# Editing an antibody against a RelE/StbE family toxin

The target was an addiction module toxin of the RelE/StbE family from Cruoricaptor ignavus.

Target sequence: MAEIEIFWSEIAINQRKDIVKYWNKRNGNSNYSNRLNRLINKKLNTVKLHPKIGTLIENFDARMLHIENFGLVYQLKTNQVRILAFWDQRQDPEKLLEC

Starting antibody Fv, with heavy (H:) and light (L:) chains each numbered sequentially: VH: QVQLQQSDAELVKPGASVKISCKASGYNFSSHTIHWAKQKPEQGLEWIGYIFSLLELLKYNEKFKGKATLTADKSSSTAYMQLNSLTSEDSAVYFCKRGLYDHWGQGTTLTVSS VL: DIQMTQSPASLSVSVGETVTITCRASENIKNKLAWYQQKQGKSPQLLVYAASKLADGVPSRFSGSGSGTQYSLKINSLQSEDFGSYYCQHYRITPFTFGGGTRLEIK

Structure prediction before any mutation:
């Protein structure tokens, strides 16, 4: 079985960084952001084993997973999982689907 | 304020190509799709396709594959549609639109005349 | 491809009347439907999205309803500025097809 690589888009990287910065500042420590980063890594390991586990976003040929209150949007390519977006869905759970 | 400003009307000869622009302002250009639609005089609207710069996605209505080519330039916040091998059947008003339903450009009239 | 059948194609009515325009989809579009108004020589303008949600600034005399394959746009107490063309469009699965349109004319 070919090894699946994880690639983070520049936008998804920045979204993740902004979320980490927000919670570190709000909490005055990194406890939540460290837990969130562990949850992200665990979920990505699951995606490597089961690439089609995310909910299909029909109009964008992409898939979405939930990690806490965040959506992780990814696209499958040959031997690659491309992380396209990572953002808070609580206020608008279908926001990306309506772009 | 979200705005989509399309390029001016075009009068071209059969067989030529044309490139219509759609300049976006008032939002983060890459965060939404840009869709294109065709409207012939006294006829309905046809969806051509979309480009989504954030996700690097591109979709075409099968009817327009080979006729239309969609591109975008993030640095200028501008989407483009090129139409090739023009015939009189391509004479129409062409619209760009932000997102699945959100904001429309003012339209660009294309006239293909011998 | 999902076909959208819009009716009526044209309608002649008087100010103050109530109008209903319908769109039927060839398969379930899961409320992913928009309604647009187009004045002659202008671009379309959003009236309703998600089948029933009114766009900002649209008068409350407009309403959308429906689910599955059957959808309607209703205009209560028609005003003179409401004359023009109306289109539905689904946005579930590409291609995002439009209905054939309804021309609303003053009687």
């Amino acid at each position: 079985m070919a090894e699946i690589e994880i690639f983070w888009s520049e936008i998804a990287i920045n979204q993740r960084k902004d979320i980490v910065k927000y919670w570190n500042k709000r909490n005055g420590n990194s406890n939540y952001s460290n837990r969130l980063n562990r949850l992200i890594n665990k979920k990505l390991n699951t995606v490597k084993l089961h690439p089609k586990i995310g909910t299909l976003i029909e109009n964008f040929d992409a898939r979405m997973l939930h990690i806490e209150n965040f959506g992780l949007v990814y696209q499958l390519k040959t031997n690659q999982v491309r992380i396209l977006a990572f953002w808070d869905q609580r206020q608008d759970p279908e926001k990306l689907l309506e772009c | 304020q979200v705005q989509l400003q399309q390029s001016d009307a075009e009068l071209v000869k059969p067989g030529a190509s044309v490139k219509i622009s759609c300049k976006a302002s008032g939002y983060n250009f890459s965060s939404h799709t840009i869709h294109w639609a065709k409207q012939k005089p006294e006829q309905g609207l046809e969806w051509i396709g979309y480009i989504f710069s954030l996700l690097e996605l591109l979709k075409y209505n099968e009817k327009f594959k080979g006729k239309a080519t969609l591109t975008a330039d993030k640095s200028s916040s501008t989407a483009y549609m090129q139409l090739n091998s023009l015939t009189s059947e391509d004479s129409a008003v062409y619209f760009c639109k932000r997102g699945l339903y959100d904001h429309w450009g003012q339209g660009t009239t294309l006239t293909v005349s011998s | 491809d999902i076909q959208m059948t819009q009716s009526p194609a044209s309608l002649s009515v008087s100010v103050g009347e109530t109008v209903t325009i319908t769109c039927r989809a060839s398969e379930n579009i899961k409320n992913k439907l928009a309604w647009y108004q187009q004045k002659q020589g202008k671009s379309p303008q959003l009236l309703v999205y998600a089948a029933s949600k009114l766009a900002d600034g649209v008068p409350s005399r407009f309403s959308g309803s429906g689910s599955g394959t059957q959808y309607s746009l209703k205009i209560n107490s028609l005003q003179s500025e409401d004359f023009g063309s109306y289109y539905c469009q689904h946005y579930r699965i590409t291609p995002f097809t439009f209905g054939g349109g309804t021309r609303l004319e003053i009687k």

Every structure and binding effect described here was computed rather than measured.

## Trial 1: H:p.Ser31Leu/H:p.Ser53Thr

H:Ser31 in CDR-H1 grazed target Cys99, while H:Ser53 in CDR-H2 had no lasting contact. When these edits were introduced into the starting design, predicted binding was weakened, and both were dropped.

The variant could not be placed reliably on the target, so no contacts were available to explain the loss.

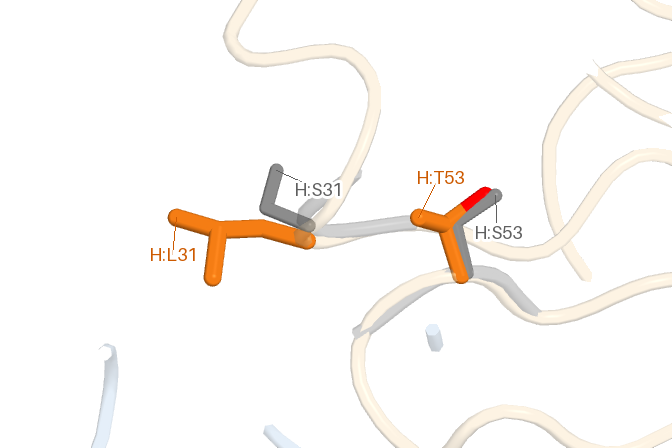
H:p.Ser31Leu/H:p.Ser53Thr laid onto the earlier pose, with old side chains gray and new ones orange; target residues, blue in close-ups, are too distant to appear here. Here and below, any dashes link polar atoms that lie close in one sampled model; the text follows the consensus of the predictions, so the two can differ.

## Trial 2: H:p.Ser31Leu/L:p.Lys32Tyr

The same leucine edit was paired with a change at L:Lys32 in CDR-L1, which brushed target Glu94. This pair vs. the running best: stronger predicted binding. Both edits were carried forward.

The antibody shifted on the target. H:Leu31 rested against target Leu96, L:Tyr32 lightly touched target Glu58 and Asn59, and H:Leu100 gained packing with target Phe60. In exchange, H:His32 left target Cys99, H:Leu57 left Phe60, and H:Tyr50 lost its hydrogen bond to the Asn59 backbone. The new hydrophobic contacts may have outweighed those losses, though neither edit could be credited alone.

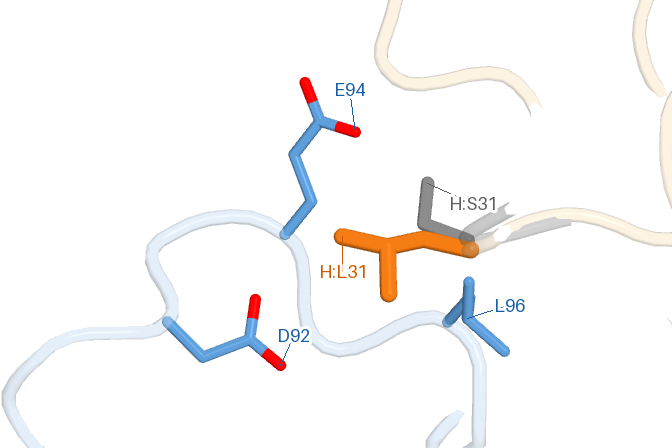
H:p.Ser31Leu with target Asp92, Glu94 and Leu96, the old binder laid onto the new pose.

## Trial 3: H:p.Glu56Gly

H:Glu56 in CDR-H2 lay against target Ile11, with its negative charge close to that of target Glu10. So here was the deal with the glycine variant: it was predicted to bind better. It became the running best.

H:Gly56 only skimmed Ile11, but H:Leu31 picked up target Gln91 and H:Leu54 picked up target Trp87. Removing the repulsion between two carboxylates was probably worth more than the lost packing. Glycine's flexibility may also have helped the loop settle.

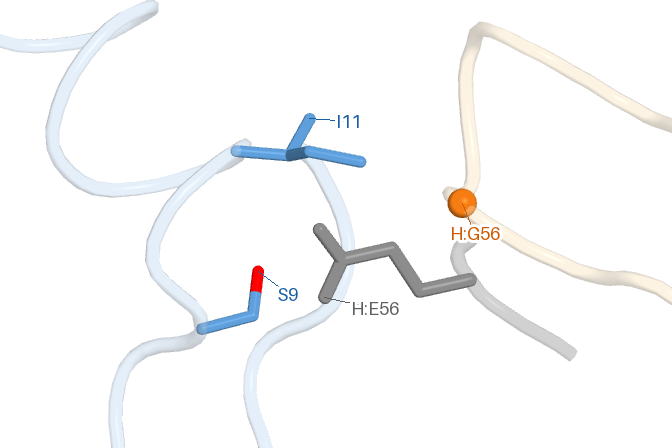
H:p.Glu56Gly beside target Ser9 and Ile11.

## Trial 4: L:p.Arg92Asn/L:p.Ile93Tyr

In CDR-L3, L:Arg92 and L:Ile93 both leaned on target Glu58. The arginine also formed a salt bridge with it, plus a backbone-to-backbone hydrogen bond with target Asn59. When the pair entered the running best, modelled binding was greatly weakened, and it was discarded.

No dependable pose emerged. Neutral asparagine cannot form a salt bridge, and tyrosine may have been too bulky for the isoleucine's place. Either could have been responsible.

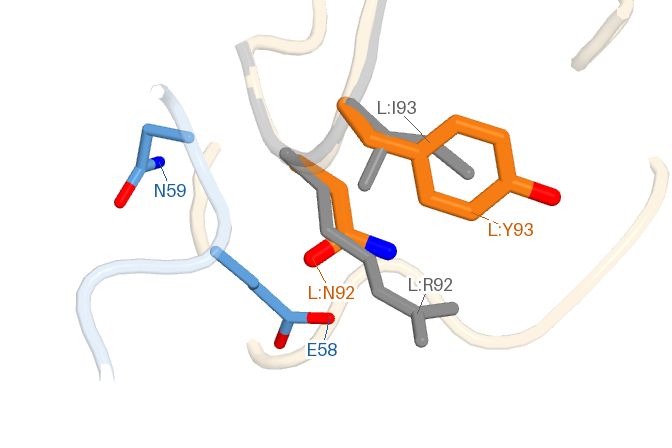
L:p.Arg92Asn/L:p.Ile93Tyr laid onto the earlier pose, with target Glu58 and Asn59.

## Trial 5: L:p.Tyr91Ala/L:p.Arg92Lys

L:Tyr91 hydrogen-bonded through its backbone to target Asn59, next to the salt bridge between L:Arg92 and target Glu58. These edits vs. the running best: far weaker in the prediction. Neither was kept.

The binding position became uncertain even though lysine retained the positive charge. Arginine's broad guanidinium group may have mattered, or removing the tyrosine ring may have left CDR-L3 unsupported.

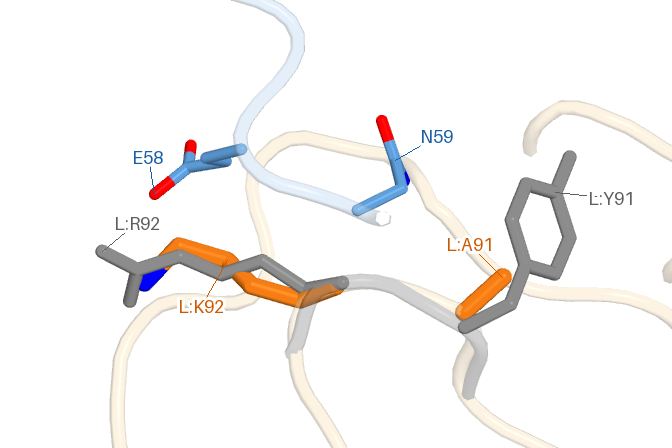
L:p.Tyr91Ala/L:p.Arg92Lys overlaid on the earlier pose, near target Glu58 and Asn59.

## Trial 6: H:p.Asn28Thr

H:Asn28 in CDR-H1 made no consistent contact with the target. The threonine variant was expected to bind about the same, so the running best stayed as it was.

Threonine did not engage the target either. Exchanging small polar residues outside the contact surface apparently mattered little.

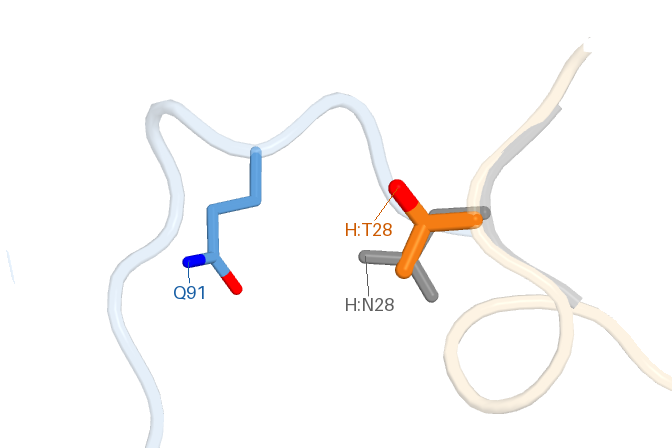
H:p.Asn28Thr with target Gln91.

## Trial 7: L:p.Tyr32Thr

In the running best, L:Tyr32 sat against target Asn59. When threonine replaced it, predicted binding fell sharply, and the tyrosine stayed.

The variant had no convincing placement. A short, branched side chain probably could not supply the reach or flat surface that the ring offered Asn59.

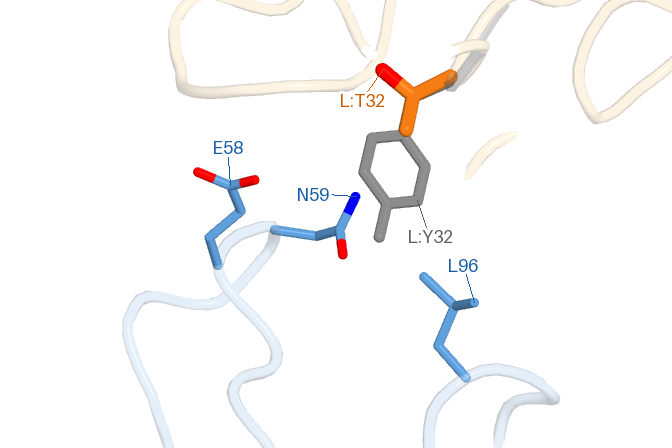
L:p.Tyr32Thr laid onto the earlier pose, with target Glu58, Asn59 and Leu96.

## Trial 8: H:p.Leu54Val/L:p.Phe96Ile

H:Leu54 in CDR-H2 nestled against target Trp87, while L:Phe96 in CDR-L3 just reached target Asn59. This pair vs. the running best: much weaker computed binding. It was set aside.

The complex could not be modelled with confidence. Both replacements were hydrophobic but smaller and beta-branched, so valine may have fallen short of Trp87, or isoleucine may have disturbed the packing around CDR-L3.

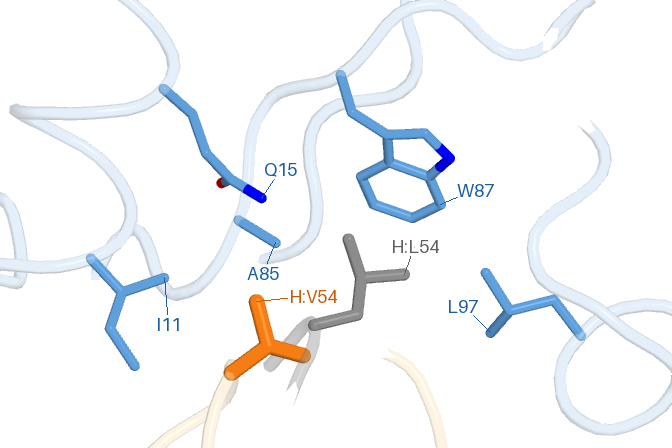
H:p.Leu54Val among target Ile11, Gln15, Ala85, Trp87 and Leu97.

## Trial 9: H:p.Phe52Val/H:p.Leu57Tyr

In CDR-H2, H:Phe52 contacted target Phe60 and Leu97, and H:Leu57 contacted target Leu84. Here was the deal with this variant: it was predicted to bind far worse, and it went no further.

No trustworthy pose was found. Shrinking one side chain while enlarging another plausibly spoiled the fit to this hydrophobic surface, but the two effects could not be separated.

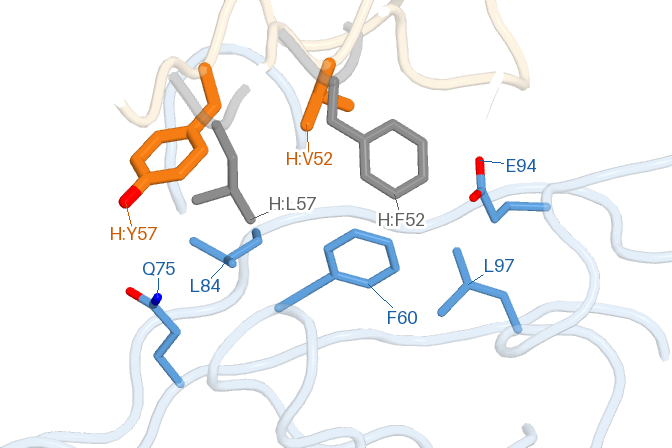
H:p.Phe52Val/H:p.Leu57Tyr laid onto the earlier pose, with target Phe60, Gln75, Leu84, Glu94 and Leu97.

## Trial 10: H:p.Asn28Thr/H:p.Thr33Ser

H:Asn28 still had no regular partner. H:Thr33, also in CDR-H1, packed against target Phe60 and Glu94 and hydrogen-bonded to Glu94 through both backbone and side chain. When the two edits were introduced, predicted binding improved, giving a new running best.

H:Ser33 kept the hydrogen bonds and the Phe60 contact but no longer pressed against Glu94. H:Leu55 also gained contact with Phe60. Because H:Thr28 stayed disengaged and had been neutral alone, serine was the likely source of the gain. Shedding a methyl group while keeping the hydroxyl may have eased crowding.

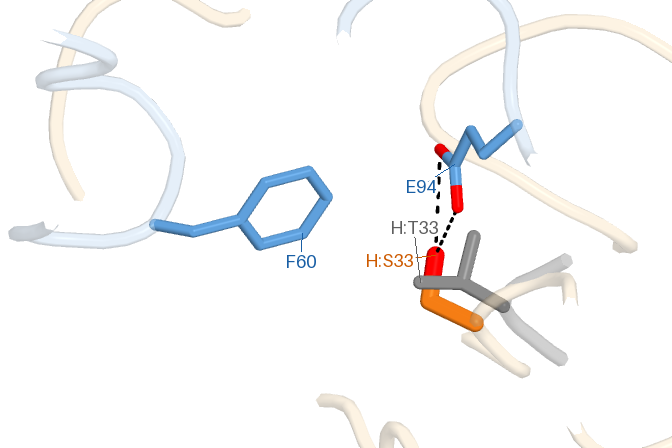
H:p.Thr33Ser with target Phe60 and Glu94.

## Trial 11: H:p.His32Thr/H:p.Phe52Val

H:His32 in CDR-H1 hydrogen-bonded to the backbone of target Asp92 and lay against target Glu94. H:Phe52 touched both Glu94 and target Phe60. These edits vs. the running best: weaker modelled binding, so neither was adopted.

H:Thr32 merely grazed target Glu98, while H:Val52 met target Phe60 and Leu97. H:Leu31 gained packing with target Leu96 and a backbone hydrogen bond with Leu97, and H:Leu55 traded Phe60 for Leu97. L:Arg92 lost its backbone-to-backbone bond with target Asn59. The new contacts with the target's C-terminal helix apparently did not repay those lost on its loops.

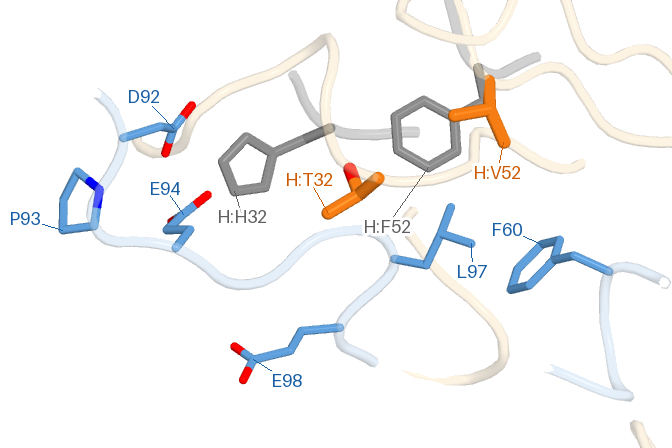
H:p.His32Thr/H:p.Phe52Val with target Phe60, Asp92, Pro93, Glu94, Leu97 and Glu98.

## Trial 12: L:p.Tyr32Asp

L:Tyr32 still rested on target Asn59. The aspartate variant was expected to bind much worse and was dropped.

Its position on the target was unresolved. Like threonine, aspartate probably lacked the necessary reach, and its charge may also have repelled nearby target Glu58.

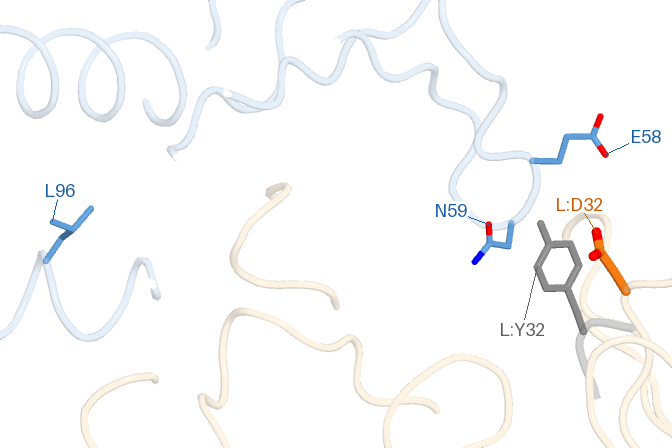
L:p.Tyr32Asp with target Glu58, Asn59 and Leu96.

## Trial 13: H:p.Leu100Phe/L:p.Arg92Asn

H:Leu100 in CDR-H3 sat among target Asn59, Phe60 and Leu96, with its backbone hydrogen-bonded to target Glu94. L:Arg92 held target Glu58 by packing and a salt bridge, and Asn59 through its backbone. When both were replaced, computed binding was severely weakened, and the running best stood.

No reliable arrangement emerged. Phenylalanine may have overfilled the leucine's space. The loss of arginine, shared with trials 4 and 5, was also suspect, although it had not been tested alone.

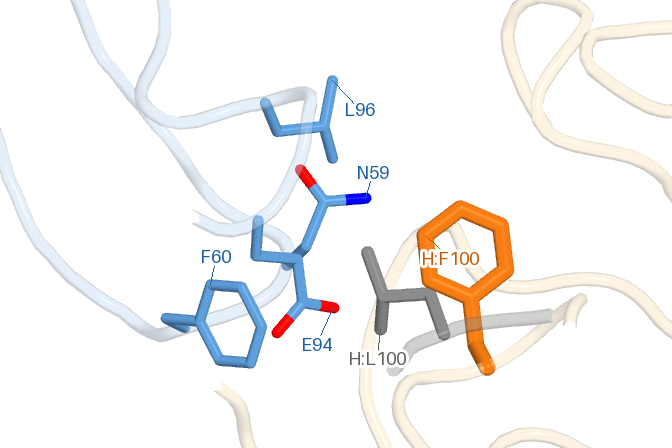
H:p.Leu100Phe laid onto the earlier pose, with target Asn59, Phe60, Glu94 and Leu96.

## Trial 14: H:p.Gly99Ala

H:Gly99 in CDR-H3 made only glancing contact with target Glu94. Alanine vs. the running best: far weaker predicted binding. Glycine was retained.

H:Ala99 had no stable target contact, the antibody moved, and H:His32 lost its bond to the backbone of target Asp92. The added methyl group may have had no room, or the loop may have needed a backbone shape that favors glycine.

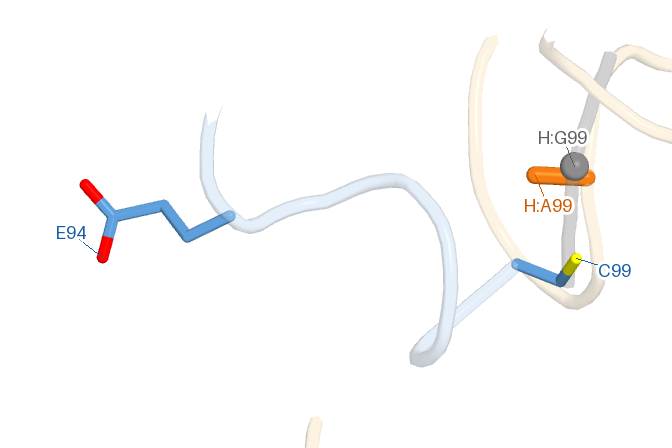
H:p.Gly99Ala with target Glu94 and Cys99.

## Trial 15: H:p.Ser33Val/H:p.Phe52Tyr

H:Ser33 and H:Phe52 both met target Phe60. The serine also hydrogen-bonded to target Glu94, and the phenylalanine lay against it. So here was the deal with this variant: it was modelled as binding far worse, and was not kept.

It could not be positioned with any certainty. Valine removed a hydrogen-bonding hydroxyl and restored branching where threonine had seemed crowded. Tyrosine added a hydroxyl that may not have fitted.

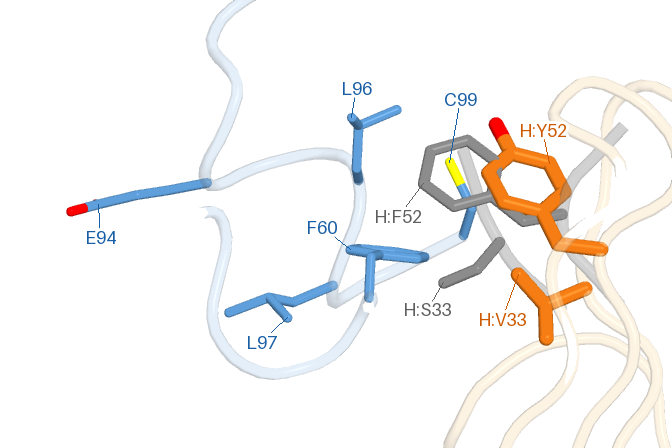
H:p.Ser33Val/H:p.Phe52Tyr laid onto the earlier pose, with target Phe60, Glu94, Leu96, Leu97 and Cys99.

## Trial 16: L:p.Tyr91His

L:Tyr91 in CDR-L3 engaged target Asn59 through a backbone hydrogen bond. When histidine was introduced, predicted binding was weakened, and the edit was left out.

L:His91 made the same bond, so the contacts did not explain the loss. The larger tyrosine may have supported the loop better.

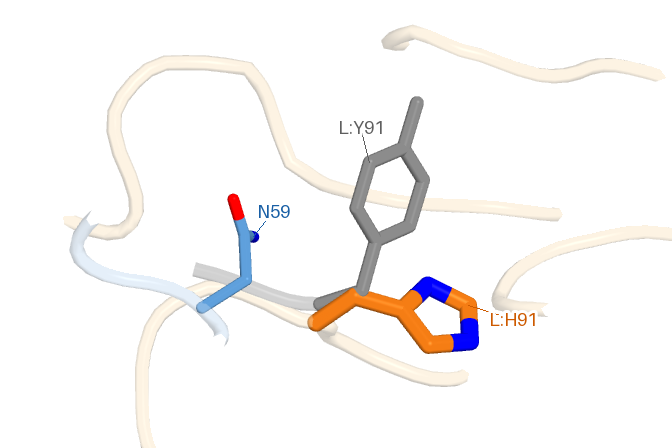
L:p.Tyr91His beside target Asn59.

## The final design

The overall best came from trial 10 and carried H:p.Asn28Thr/H:p.Ser31Leu/H:p.Thr33Ser/H:p.Glu56Gly/L:p.Lys32Tyr. It was predicted to bind far better than the start, with moderate confidence in the modelled interface.

Final sequences: VH: QVQLQQSDAELVKPGASVKISCKASGYTFSLHSIHWAKQKPEQGLEWIGYIFSLLGLLKYNEKFKGKATLTADKSSSTAYMQLNSLTSEDSAVYFCKRGLYDHWGQGTTLTVSS VL: DIQMTQSPASLSVSVGETVTITCRASENIKNYLAWYQQKQGKSPQLLVYAASKLADGVPSRFSGSGSGTQYSLKINSLQSEDFGSYYCQHYRITPFTFGGGTRLEIK

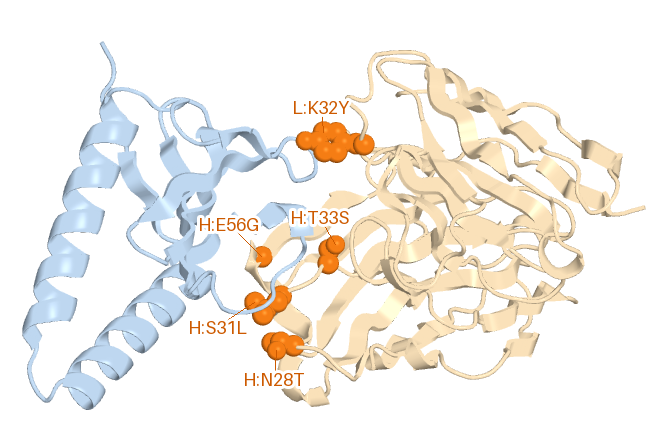
The whole final complex, with the target pale blue, the binder pale orange and side chains that differ from the start as orange spheres.

## What this target wants from a binder

The predictions favored a hydrophobic surround for target Phe60, supplied by H:Tyr50, H:Phe52, H:Leu55 and H:Leu100. The leucines at H:54, H:55 and H:57 extended that surface over target Val73, Leu84, Ala85 and Trp87. Variants that resized H:52, H:54, H:57 or H:100 lost ground, though each carried a second edit.

Along target Gln91 to Glu94, the favored arrangement combined packing and hydrogen bonds from H:Leu31 and H:His32 with a small hydroxyl side chain at H:33. At target Glu58 and Asn59, it paired the positive charges of L:Lys30 and L:Arg92 with an aromatic ring at L:32 and backbone hydrogen bonds from L:Tyr91 and L:Arg92.

The predictions argued against acidic side chains near target Glu10 or Glu58, short residues at L:32, and smaller replacements for L:Tyr91. They also favored glycine at H:56 and H:99, where the choice of residue mattered despite very little direct contact.